# Reading a nanobody's interface with ZapA

The target is the bacterial cell division protein ZapA: MSEDHLRIKVNIGGRAYPLTIPRAEEEQVRKAVALIQSTVSRFEERYAVGDKQDALAMCALQMANQVASLQQTASPEGEEDERLKQIQGQLDAVLGTKRSAL

The starting binder is a nanobody (VHH) of 124 residues: QVQLVESGGGLVQPGGSLRLSCAASGFTFSDYAMNWVRQPPGKGLEWVSAIIGSGAIEYYADSVEGRFTIIRDNDKKMVYLQMTSLKTEDTAVYYCARVPDYGGFVSPVPPPPEGQGTQVTVSS

Predicted starting complex, target first:
Amino acid sequence: MSEDHLRIKVNIGGRAYPLTIPRAEEEQVRKAVALIQSTVSRFEERYAVGDKQDALAMCALQMANQVASLQQTASPEGEEDERLKQIQGQLDAVLGTKRSAL
Amino acid sequence: QVQLVESGGGLVQPGGSLRLSCAASGFTFSDYAMNWVRQPPGKGLEWVSAIIGSGAIEYYADSVEGRFTIIRDNDKKMVYLQMTSLKTEDTAVYYCARVPDYGGFVSPVPPPPEGQGTQVTVSS
């Protein structure tokens, strides 16, 4: 593996999963694994879920629901796309002025 | 007082297996990433593997990936290195070492050993 990548195994639901990740992404991966593990633990404790597969399924459902919620409130043709469009317009105006002036 | 006591080393043939143990005391074990480092004969320290305080992520050097497994038991304050498919190049004194678990890969260099180590010799 290259020096800019890490060979890791992540332990989720009692199983180890091999991954190779960019070194720059290590912190984000650690946060994601910690979030999954804390969520699984809450399901095991609160809902008496005894099977780790069941707890993982409930964790996945909760996270998918949160993603779906964010996508409903996100503006997919919204602020970021409008901002890019405005930046492109500003660049076109500057470049058109430069072409004319040159 | 901090103690790390390595054990389980020995003489094995190439292709063999061995399990090293490290008993920890004198610190809050789960606050530390635990590491295995080794010193081959006549060479400096070489990092082998690490595991974060929660046990959720294991790291491996390319030279040992797929052959070695690091394991921690926070209840017993133990870390282990399960070694399989051993090669003569794995001959070294093996140490466990601790690094505070700050949420990232803790060091580009091997952390300093705190124990006496355990000798692993792979020879036919």
């Amino acid at each position: 593996m290259s020096e800019d990548h890490l060979r890791i195994k992540v332990n989720i639901g009692g199983r180890a999963y091999p991954l190779t990740i960019p070194r720059a992404e290590e912190e984000q991966v650690r946060k994601a694994v910690a979030l999954i593990q804390s969520t699984v633990s809450r399901f095991e404790e609160r809902y008496a879920v005894g099977d780790k597969q069941d707890a993982l399924a409930m964790c996945a459902l909760q996270m998918a629901n949160q993603v779906a919620s964010l996508q409903q409130t996100a503006s997919p043709e919204g602020e970021e796309d409008e901002r890019l469009k405005q930046i492109q317009g500003q660049l076109d105006a500057v470049l058109g002025t430069k072409r004319s002036a040159l | 007082q901090v103690q790390l006591v390595e054990s389980g080393g020995g003489l094995v043939q190439p292709g063999g297996s061995l399990r090293l143990s490290c008993a920890a005391s004198g610190f809050t074990f789960s606050d530390y990433a635990m590491n295995w480092v080794r010193q081959p004969p006549g060479k400096g320290l070489e990092w082998v593997s690490a595991i974060i305080g929660s046990g959720a992520i294991e790291y491996y050097a390319d030279s040992v990936e797929g052959r070695f497994t690091i394991i921690r038991d926070n209840d017993k304050k133990m870390v282990y290195l399960q070694m399989t498919s051993l090669k003569t190049e794995d001959t070294a004194v093996y140490y466990c070492a601790r690094v505070p678990d700050y949420g990232g890969f803790v060091s580009p260099v091997p952390p300093p050993p705190e124990g006496q180590g355990t000798q692993v010799t792979v020879s036919s």

The site on ZapA combines a strand, Leu6 to Asn11, with a helical face running from Arg23 to Gln37. Binder residues 56, 58 and 60 pair with the strand through backbone hydrogen bonds, while binder Ile57 and Tyr59 reach both strand and helix. Binder Asp62 and Asp101 form salt bridges with ZapA Arg7 and Arg30, respectively.

All structures and binding changes here are computed predictions, not measurements. Numbering runs sequentially along each chain and follows no antibody scheme. Each candidate is built on, and compared with, the best so far, called the working design.

## 1. p.Gly55Ala + p.Gly104Ile

Does p.Gly55Ala + p.Gly104Ile damage the interface? Yes, predicted binding suffers, and the start remains the working design. The backbones of binder Gly55 and Gly104 hydrogen-bond to ZapA Asn11 and Arg30, respectively, whereas the candidate cannot be placed reliably. Glycine fits tight spaces and unusual turns, which either position might require.

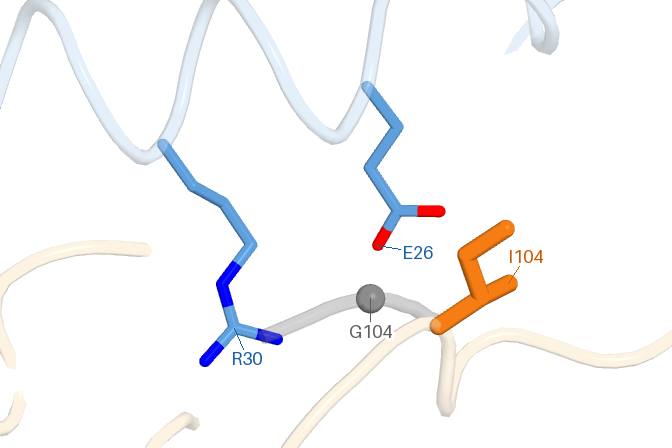
The p.Gly104Ile site beside ZapA Glu26 and Arg30, with the old residue gray, the new one orange and the target blue. Only one of the repeated predictions is pictured each time, with dashes for its possible hydrogen bonds; the text follows the consensus of the predictions, so the two can differ.

## 2. p.Phe105Gly + p.Val106Phe

What does p.Phe105Gly + p.Val106Phe do to target engagement? It is predicted to strengthen it, and both mutations are kept. Binder residue 105 retains its backbone hydrogen bond to ZapA Glu26 without its ring. Where Val106 had no lasting contact, Phe106 rests against ZapA Leu6 and Glu26 and adds a backbone bond to the latter. Binder Pro108 also meets ZapA Arg23. An aromatic ring seems better placed at 106, though neither mutation is tested alone.

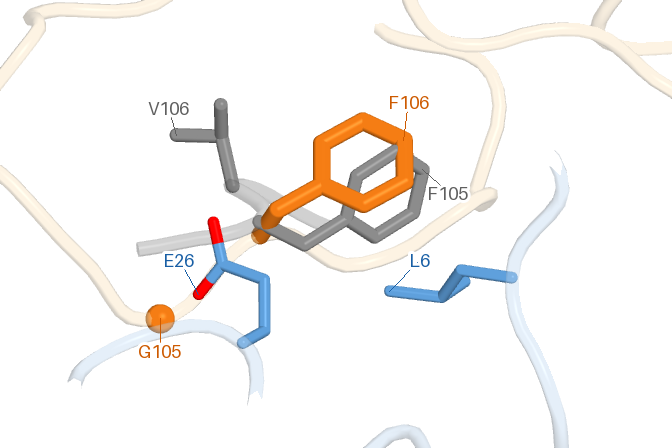
The p.Phe105Gly + p.Val106Phe sites with ZapA Leu6 and Glu26, the old binder laid onto the new pose.

## 3. p.Ile57Thr + p.Asp101Ser

Does p.Ile57Thr + p.Asp101Ser make the binder stickier? No, it is modelled as far less sticky and is dropped. In the working design, Ile57 lies against ZapA Ile8, Val10, Arg30 and Val33, and Asp101 pairs with the charge of that arginine. The candidate finds no dependable pose. Polarity in a greasy patch, the missing charge, or both could be responsible.

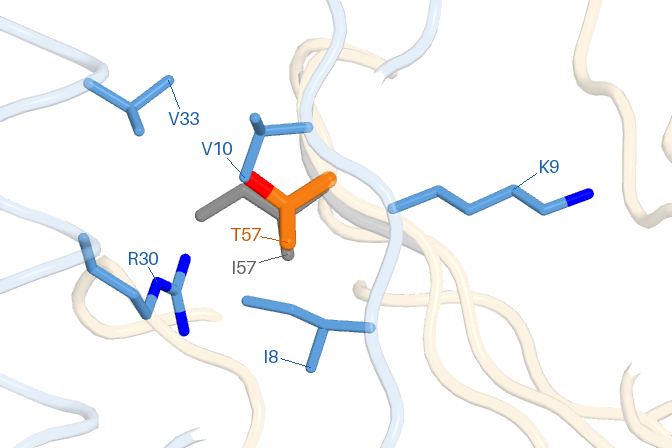
The p.Ile57Thr site, overlaid on the earlier pose, with ZapA Ile8, Val10, Arg30 and Val33.

## 4. p.Ala56Ser + p.Gly104Gln

Is p.Ala56Ser + p.Gly104Gln favourable or unfavourable? Unfavourable for computed binding, so neither is kept. Binder Ser56 preserves the backbone pairing with ZapA Asn11, and Gln104, like the glycine before it, only grazes the helix. Binder Tyr59 gains a hydrogen bond to ZapA Arg30, while binder Gly105 loses its bond to Glu26. That exchange does not clearly explain the decline.

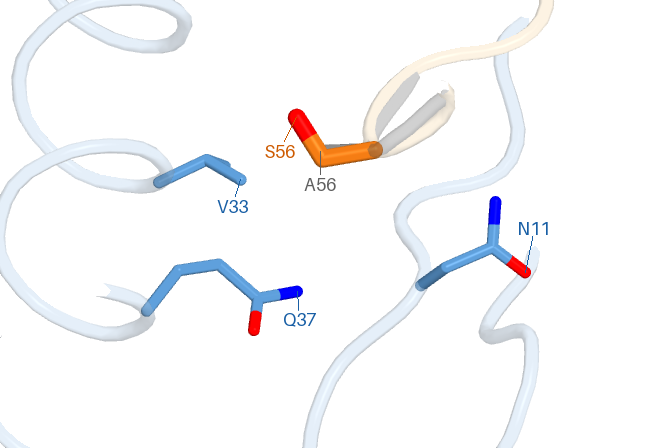
The p.Ala56Ser site with ZapA Asn11, Val33 and Gln37.

## 5. p.Ala33Ile

Would p.Ala33Ile be a step backward? No, it is a predicted step forward and joins the working design. Binder Ala33 had no consistent contact, and Ile33 merely brushes ZapA Arg30. Meanwhile, binder Tyr59 and Phe106 lose packing against ZapA Glu26 and Leu6, respectively. The contacts do not account for the gain; perhaps isoleucine supports the neighbouring binder loops.

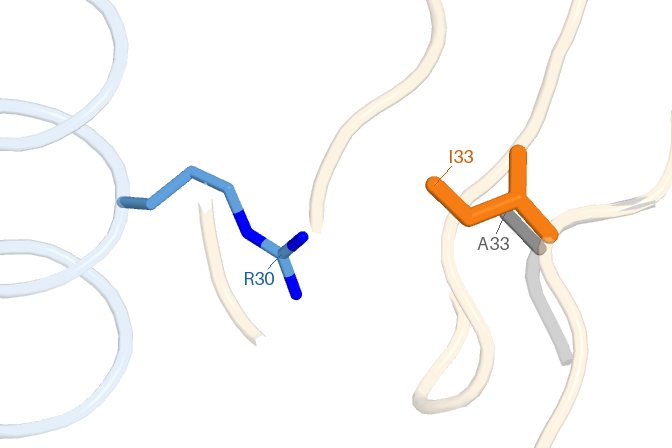
The p.Ala33Ile site with ZapA Arg30.

## 6. p.Ile52Asp + p.Tyr59Gln

Is it true that p.Ile52Asp + p.Tyr59Gln strengthens binding? No, predicted binding is much weaker, and the pair is discarded. Binder Ile52 leans on ZapA Arg30, while binder Tyr59 covers Leu6 and Ile8 and hydrogen-bonds to Glu26. With both replaced, no convincing complex emerges. Aspartate could attract arginine, but any such benefit is apparently outweighed, perhaps by the lost nonpolar surface.

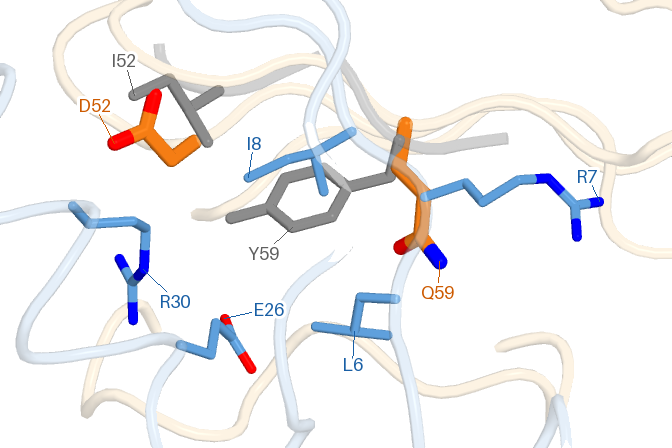
The p.Ile52Asp + p.Tyr59Gln sites with ZapA Leu6, Ile8, Glu26 and Arg30.

## 7. p.Ile57Leu

Does p.Ile57Leu harm the interface? Yes, binding is expected to suffer, so isoleucine stays. Leucine still touches ZapA Arg30 and Val33 but trades Ile8 for Val10. The two side chains are equal in size and branch at different carbons, which suggests that shape matters here.

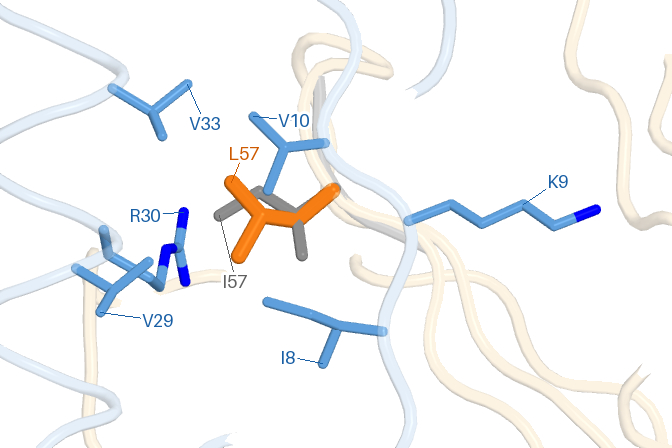
The p.Ile57Leu site among ZapA Ile8, Val10, Arg30 and Val33.

## 8. p.Ile57Val

What follows for engagement from p.Ile57Val? Probably no change, by the prediction, and the working design keeps Ile57. Valine gives up ZapA Arg30 but holds Ile8 and Val33. Like isoleucine and unlike leucine, it branches next to the backbone, which may preserve the fit against the target's Ile8.

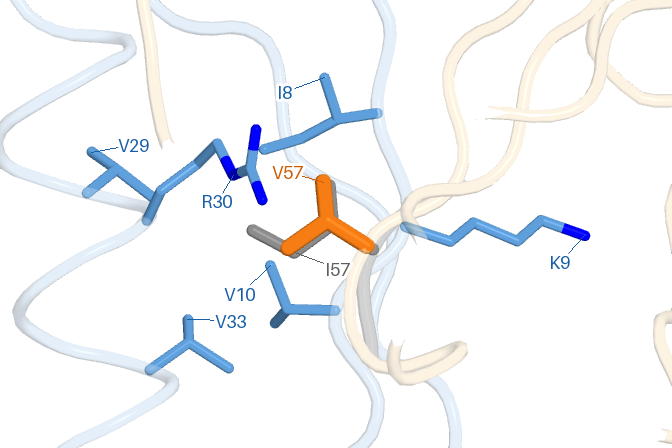
The p.Ile57Val site among ZapA Ile8, Val10, Arg30 and Val33.

## 9. p.Ala56Leu + p.Gly103Tyr

Is the binder stickier with p.Ala56Leu + p.Gly103Tyr? Yes, it is modelled as stickier, and both go forward. Leu56 keeps alanine's backbone bonds to ZapA Asn11 and adds packing against Asn11, Val33 and Gln37. Where Gly103 only skimmed ZapA Arg30, Tyr103 spreads over Glu27, Arg30 and Lys31.

Elsewhere in the binder, Tyr59 and Phe106 recover their lost packing, residues 105 and 106 lose their backbone bonds to ZapA Glu26, and Pro108 leaves ZapA Leu6. Broader coverage of the helix plausibly outweighs those losses, though the credit cannot be divided between the mutations.

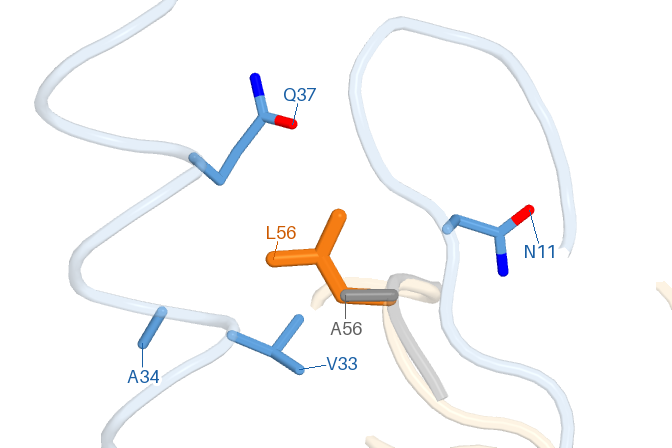
The p.Ala56Leu site with ZapA Asn11, Val33, Ala34 and Gln37.

## 10. p.Ile52Ser + p.Leu56Ala

Does p.Ile52Ser + p.Leu56Ala count for or against binding? Heavily against in the prediction, so it is set aside. Ser52 loses isoleucine's hold on ZapA Arg30. Ala56 keeps the backbone bonds but surrenders the packing against ZapA Asn11, Val33 and Gln37. Although binder Pro108 regains ZapA Leu6, strand pairing seems unable to compensate for shrinking both side chains.

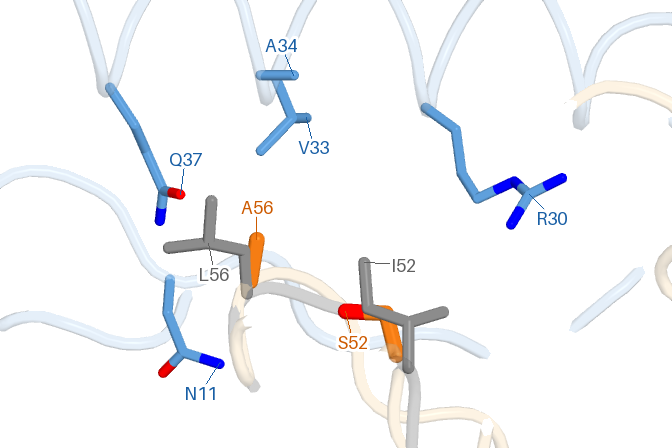
The p.Ile52Ser + p.Leu56Ala sites with ZapA Asn11, Arg30, Val33 and Gln37.

## 11. p.Tyr59His

Would p.Tyr59His set the binder back? Yes, computed binding worsens sharply, and tyrosine stays. Tyr59 sits against ZapA Ile8 and Glu26 and hydrogen-bonds to the glutamate; the histidine candidate has no trustworthy placement. Its smaller, more polar ring probably cannot supply both the packing and the reach of tyrosine.

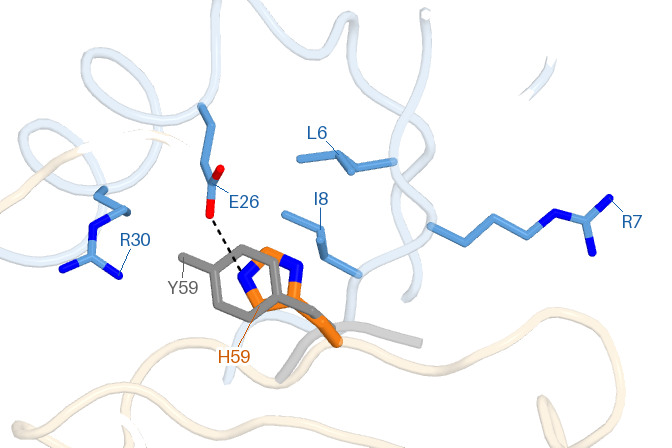
The p.Tyr59His site with ZapA Leu6, Ile8, Glu26 and Arg30.

## 12. p.Ile52Thr + p.Tyr103Asp

True or false: p.Ile52Thr + p.Tyr103Asp strengthens binding? False; predicted binding weakens, and neither is retained. Thr52 makes only glancing contact with ZapA Arg30, and Asp103 scarcely reaches Glu27 and Lys31 on the helix that tyrosine covered. Binder Tyr102 and Phe106 gain backbone bonds, and Pro108 replaces Phe106 against ZapA Leu6. Reduced packing is a plausible cause, perhaps with repulsion between the aspartate and ZapA Glu27.

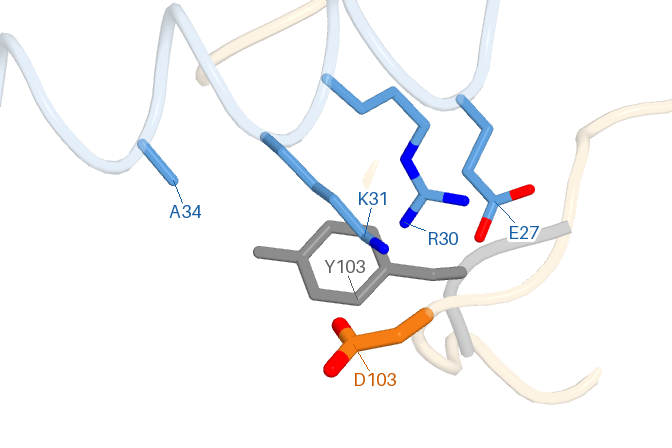
The p.Tyr103Asp site with ZapA Glu27, Arg30, Lys31 and Ala34.

## 13. p.Ile33Asp + p.Tyr59Asn

Is the interface damaged by p.Ile33Asp + p.Tyr59Asn? Yes, severely in the prediction, and the working design stands. The candidate's pose is too uncertain to read. Binder Ile33 had only light contact with ZapA Arg30, whereas Tyr59 engaged ZapA Ile8 and Glu26. Losing the tyrosine may be enough, as candidate 11 suggests, but the aspartate could contribute.

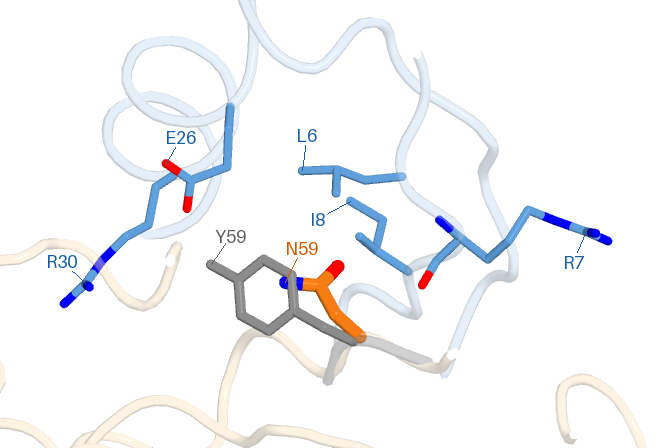
The p.Tyr59Asn site, overlaid on the earlier pose, with ZapA Leu6, Ile8 and Glu26.

## 14. p.Leu56Pro + p.Pro108Val

How does engagement respond to p.Leu56Pro + p.Pro108Val? It is expected to weaken, so the pair is dropped. Pro56 retains backbone bonding to ZapA Asn11 and contact with Val33 and Gln37, but no longer packs against Asn11. Binder Gly55 also loses its bond to that asparagine. Where Pro108 rested on ZapA Arg23, valine only brushes Arg23 and Leu6. Either site could bear the cost.

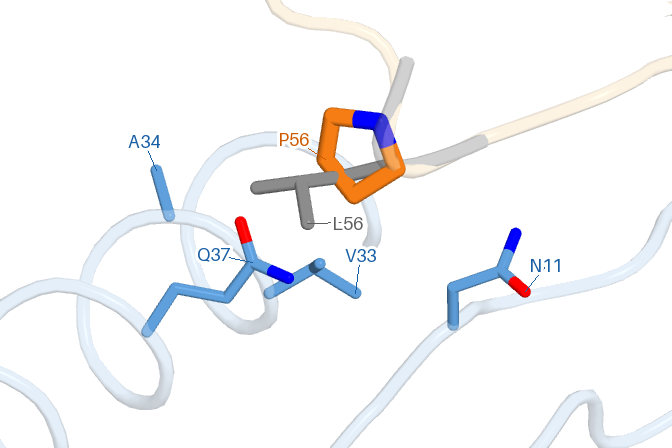
The p.Leu56Pro site with ZapA Asn11, Val33, Ala34 and Gln37.

## 15. p.Leu56Pro + p.Tyr102Gln

Does p.Leu56Pro + p.Tyr102Gln give a stickier binder? No, it is modelled as less sticky and is not kept. Binder residue 102 hardly meets ZapA Arg30 in either form. Pro56 keeps its backbone bonds but packs only against ZapA Val33, and binder Gly55 again loses Asn11. Binder Ile57 and Pro108 pick up ZapA Val10 and Leu6, respectively. The recurring losses point toward proline, although it is never tested alone.

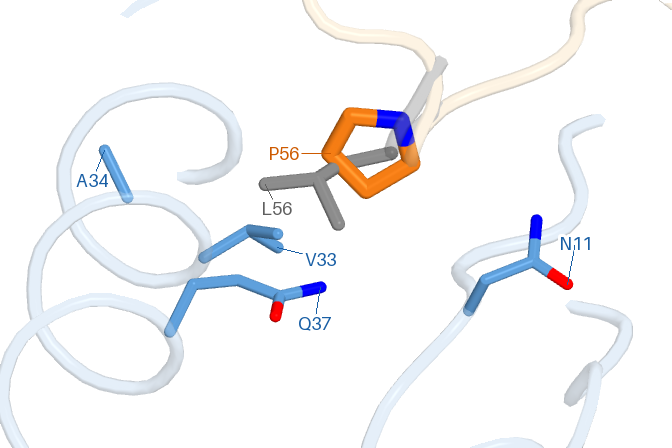
The p.Leu56Pro site in this candidate, beside ZapA Asn11, Val33, Ala34 and Gln37.

## 16. p.Leu56Lys

Is p.Leu56Lys favourable or unfavourable? Strongly unfavourable for predicted binding, so leucine remains. Lysine keeps the backbone bonds, touches ZapA Val33 and Gln37, and even hydrogen-bonds to Gln37. Binder Tyr102 and Pro108 also gain contacts. However, packing against ZapA Asn11 disappears, and binder Tyr103 lets go of Glu27 and Lys31. Holding a charge against this partly nonpolar surface may cost more than a hydrogen bond repays.

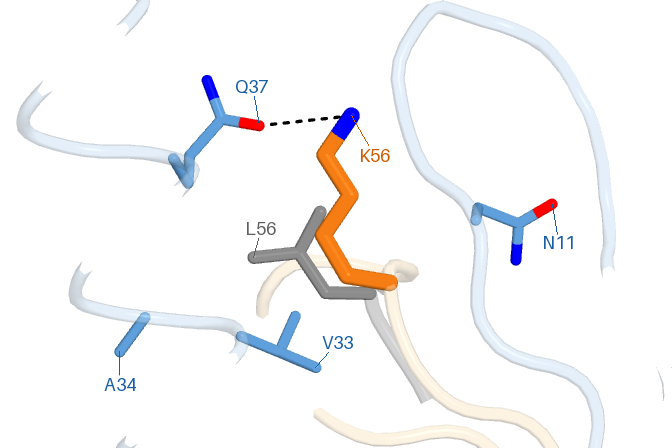
The p.Leu56Lys site with ZapA Asn11, Val33, Ala34 and Gln37.

## 17. p.Pro108Gln

Is p.Pro108Gln a step backward? No, the prediction is more like standing still, and proline stays. Glutamine lies against ZapA Leu6 instead of Arg23, while binder Glu58 loses its hydrogen bond to ZapA Asn11. Position 108 appears to allow more than one arrangement.

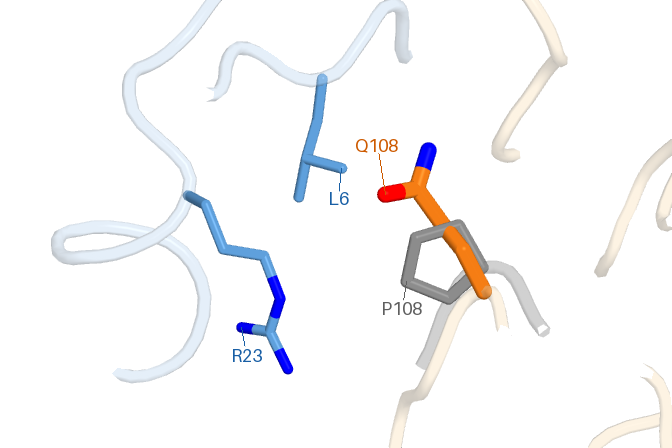
The p.Pro108Gln site with ZapA Leu6 and Arg23.

## 18. p.Ile57Gln + p.Glu58Thr

True or false: p.Ile57Gln + p.Glu58Thr tightens binding? False; computed binding is far weaker, and the pair is rejected. Binder Ile57 nestles among ZapA Ile8, Arg30 and Val33, while Glu58 pairs with and lies along ZapA Lys9 and bonds to Asn11. No reliable pose survives their replacement. As in candidate 3, polarity at 57 is a suspect, but so is the accompanying mutation.

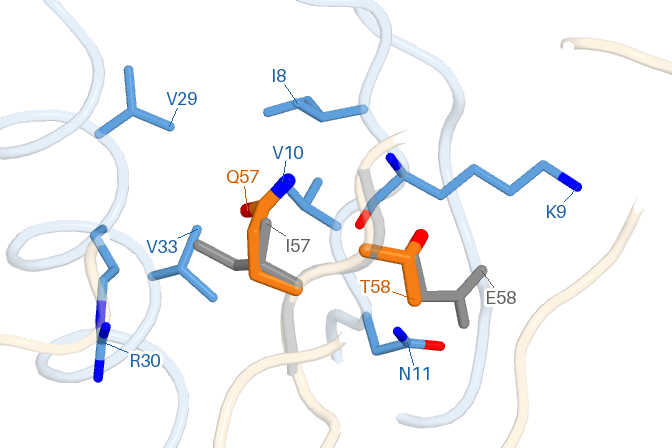
The p.Ile57Gln + p.Glu58Thr sites, overlaid on the earlier pose, with ZapA Ile8, Lys9, Asn11, Arg30 and Val33.

## What does ZapA ask of a binder?

The best design overall is candidate 9: QVQLVESGGGLVQPGGSLRLSCAASGFTFSDYIMNWVRQPPGKGLEWVSAIIGSGLIEYYADSVEGRFTIIRDNDKKMVYLQMTSLKTEDTAVYYCARVPDYYGGFSPVPPPPEGQGTQVTVSS

It carries p.Ala33Ile + p.Ala56Leu + p.Gly103Tyr + p.Phe105Gly + p.Val106Phe. Its predicted binding is far better than the start's, with moderate confidence in the modelled interface.

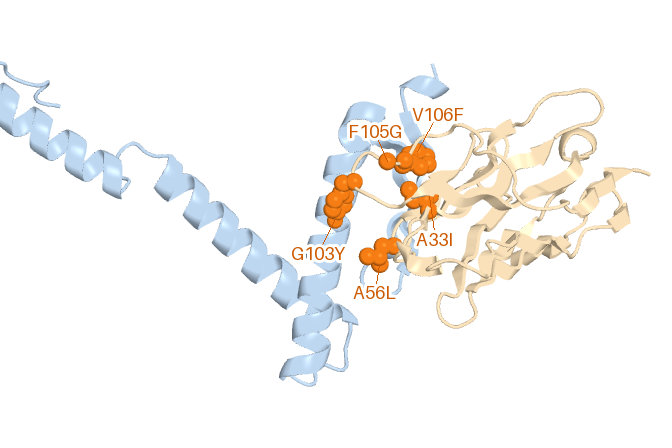
The final complex, with ZapA pale blue, the binder pale orange and side chains that differ from the start as orange spheres.

The predictions favour a binder that pairs with ZapA's strand and covers the adjacent helix. Binder residues 56, 58 and 60 supply the backbone pairing, Asp62 and Glu65 form salt bridges with ZapA Arg7, and Asp101 forms one with ZapA Arg30.

The clearest side-chain preferences in the binder are leucine at 56, isoleucine or valine at 57, and tyrosine at 59, where it both packs and hydrogen-bonds. Paired mutations also support a hydrophobic residue at 52 and aromatic rings at 103 and 106. Isoleucine at 33 helps for unclear reasons, and 108 accepts proline or glutamine.

The predictions argue against lysine and probably proline at 56, leucine or polar residues at 57, and smaller polar replacements at 52, 59 or 103. More tentatively, they favour leaving binder Gly55 and Gly104 alone. On this surface, they generally reward well-fitted packing more than an extra hydrogen bond.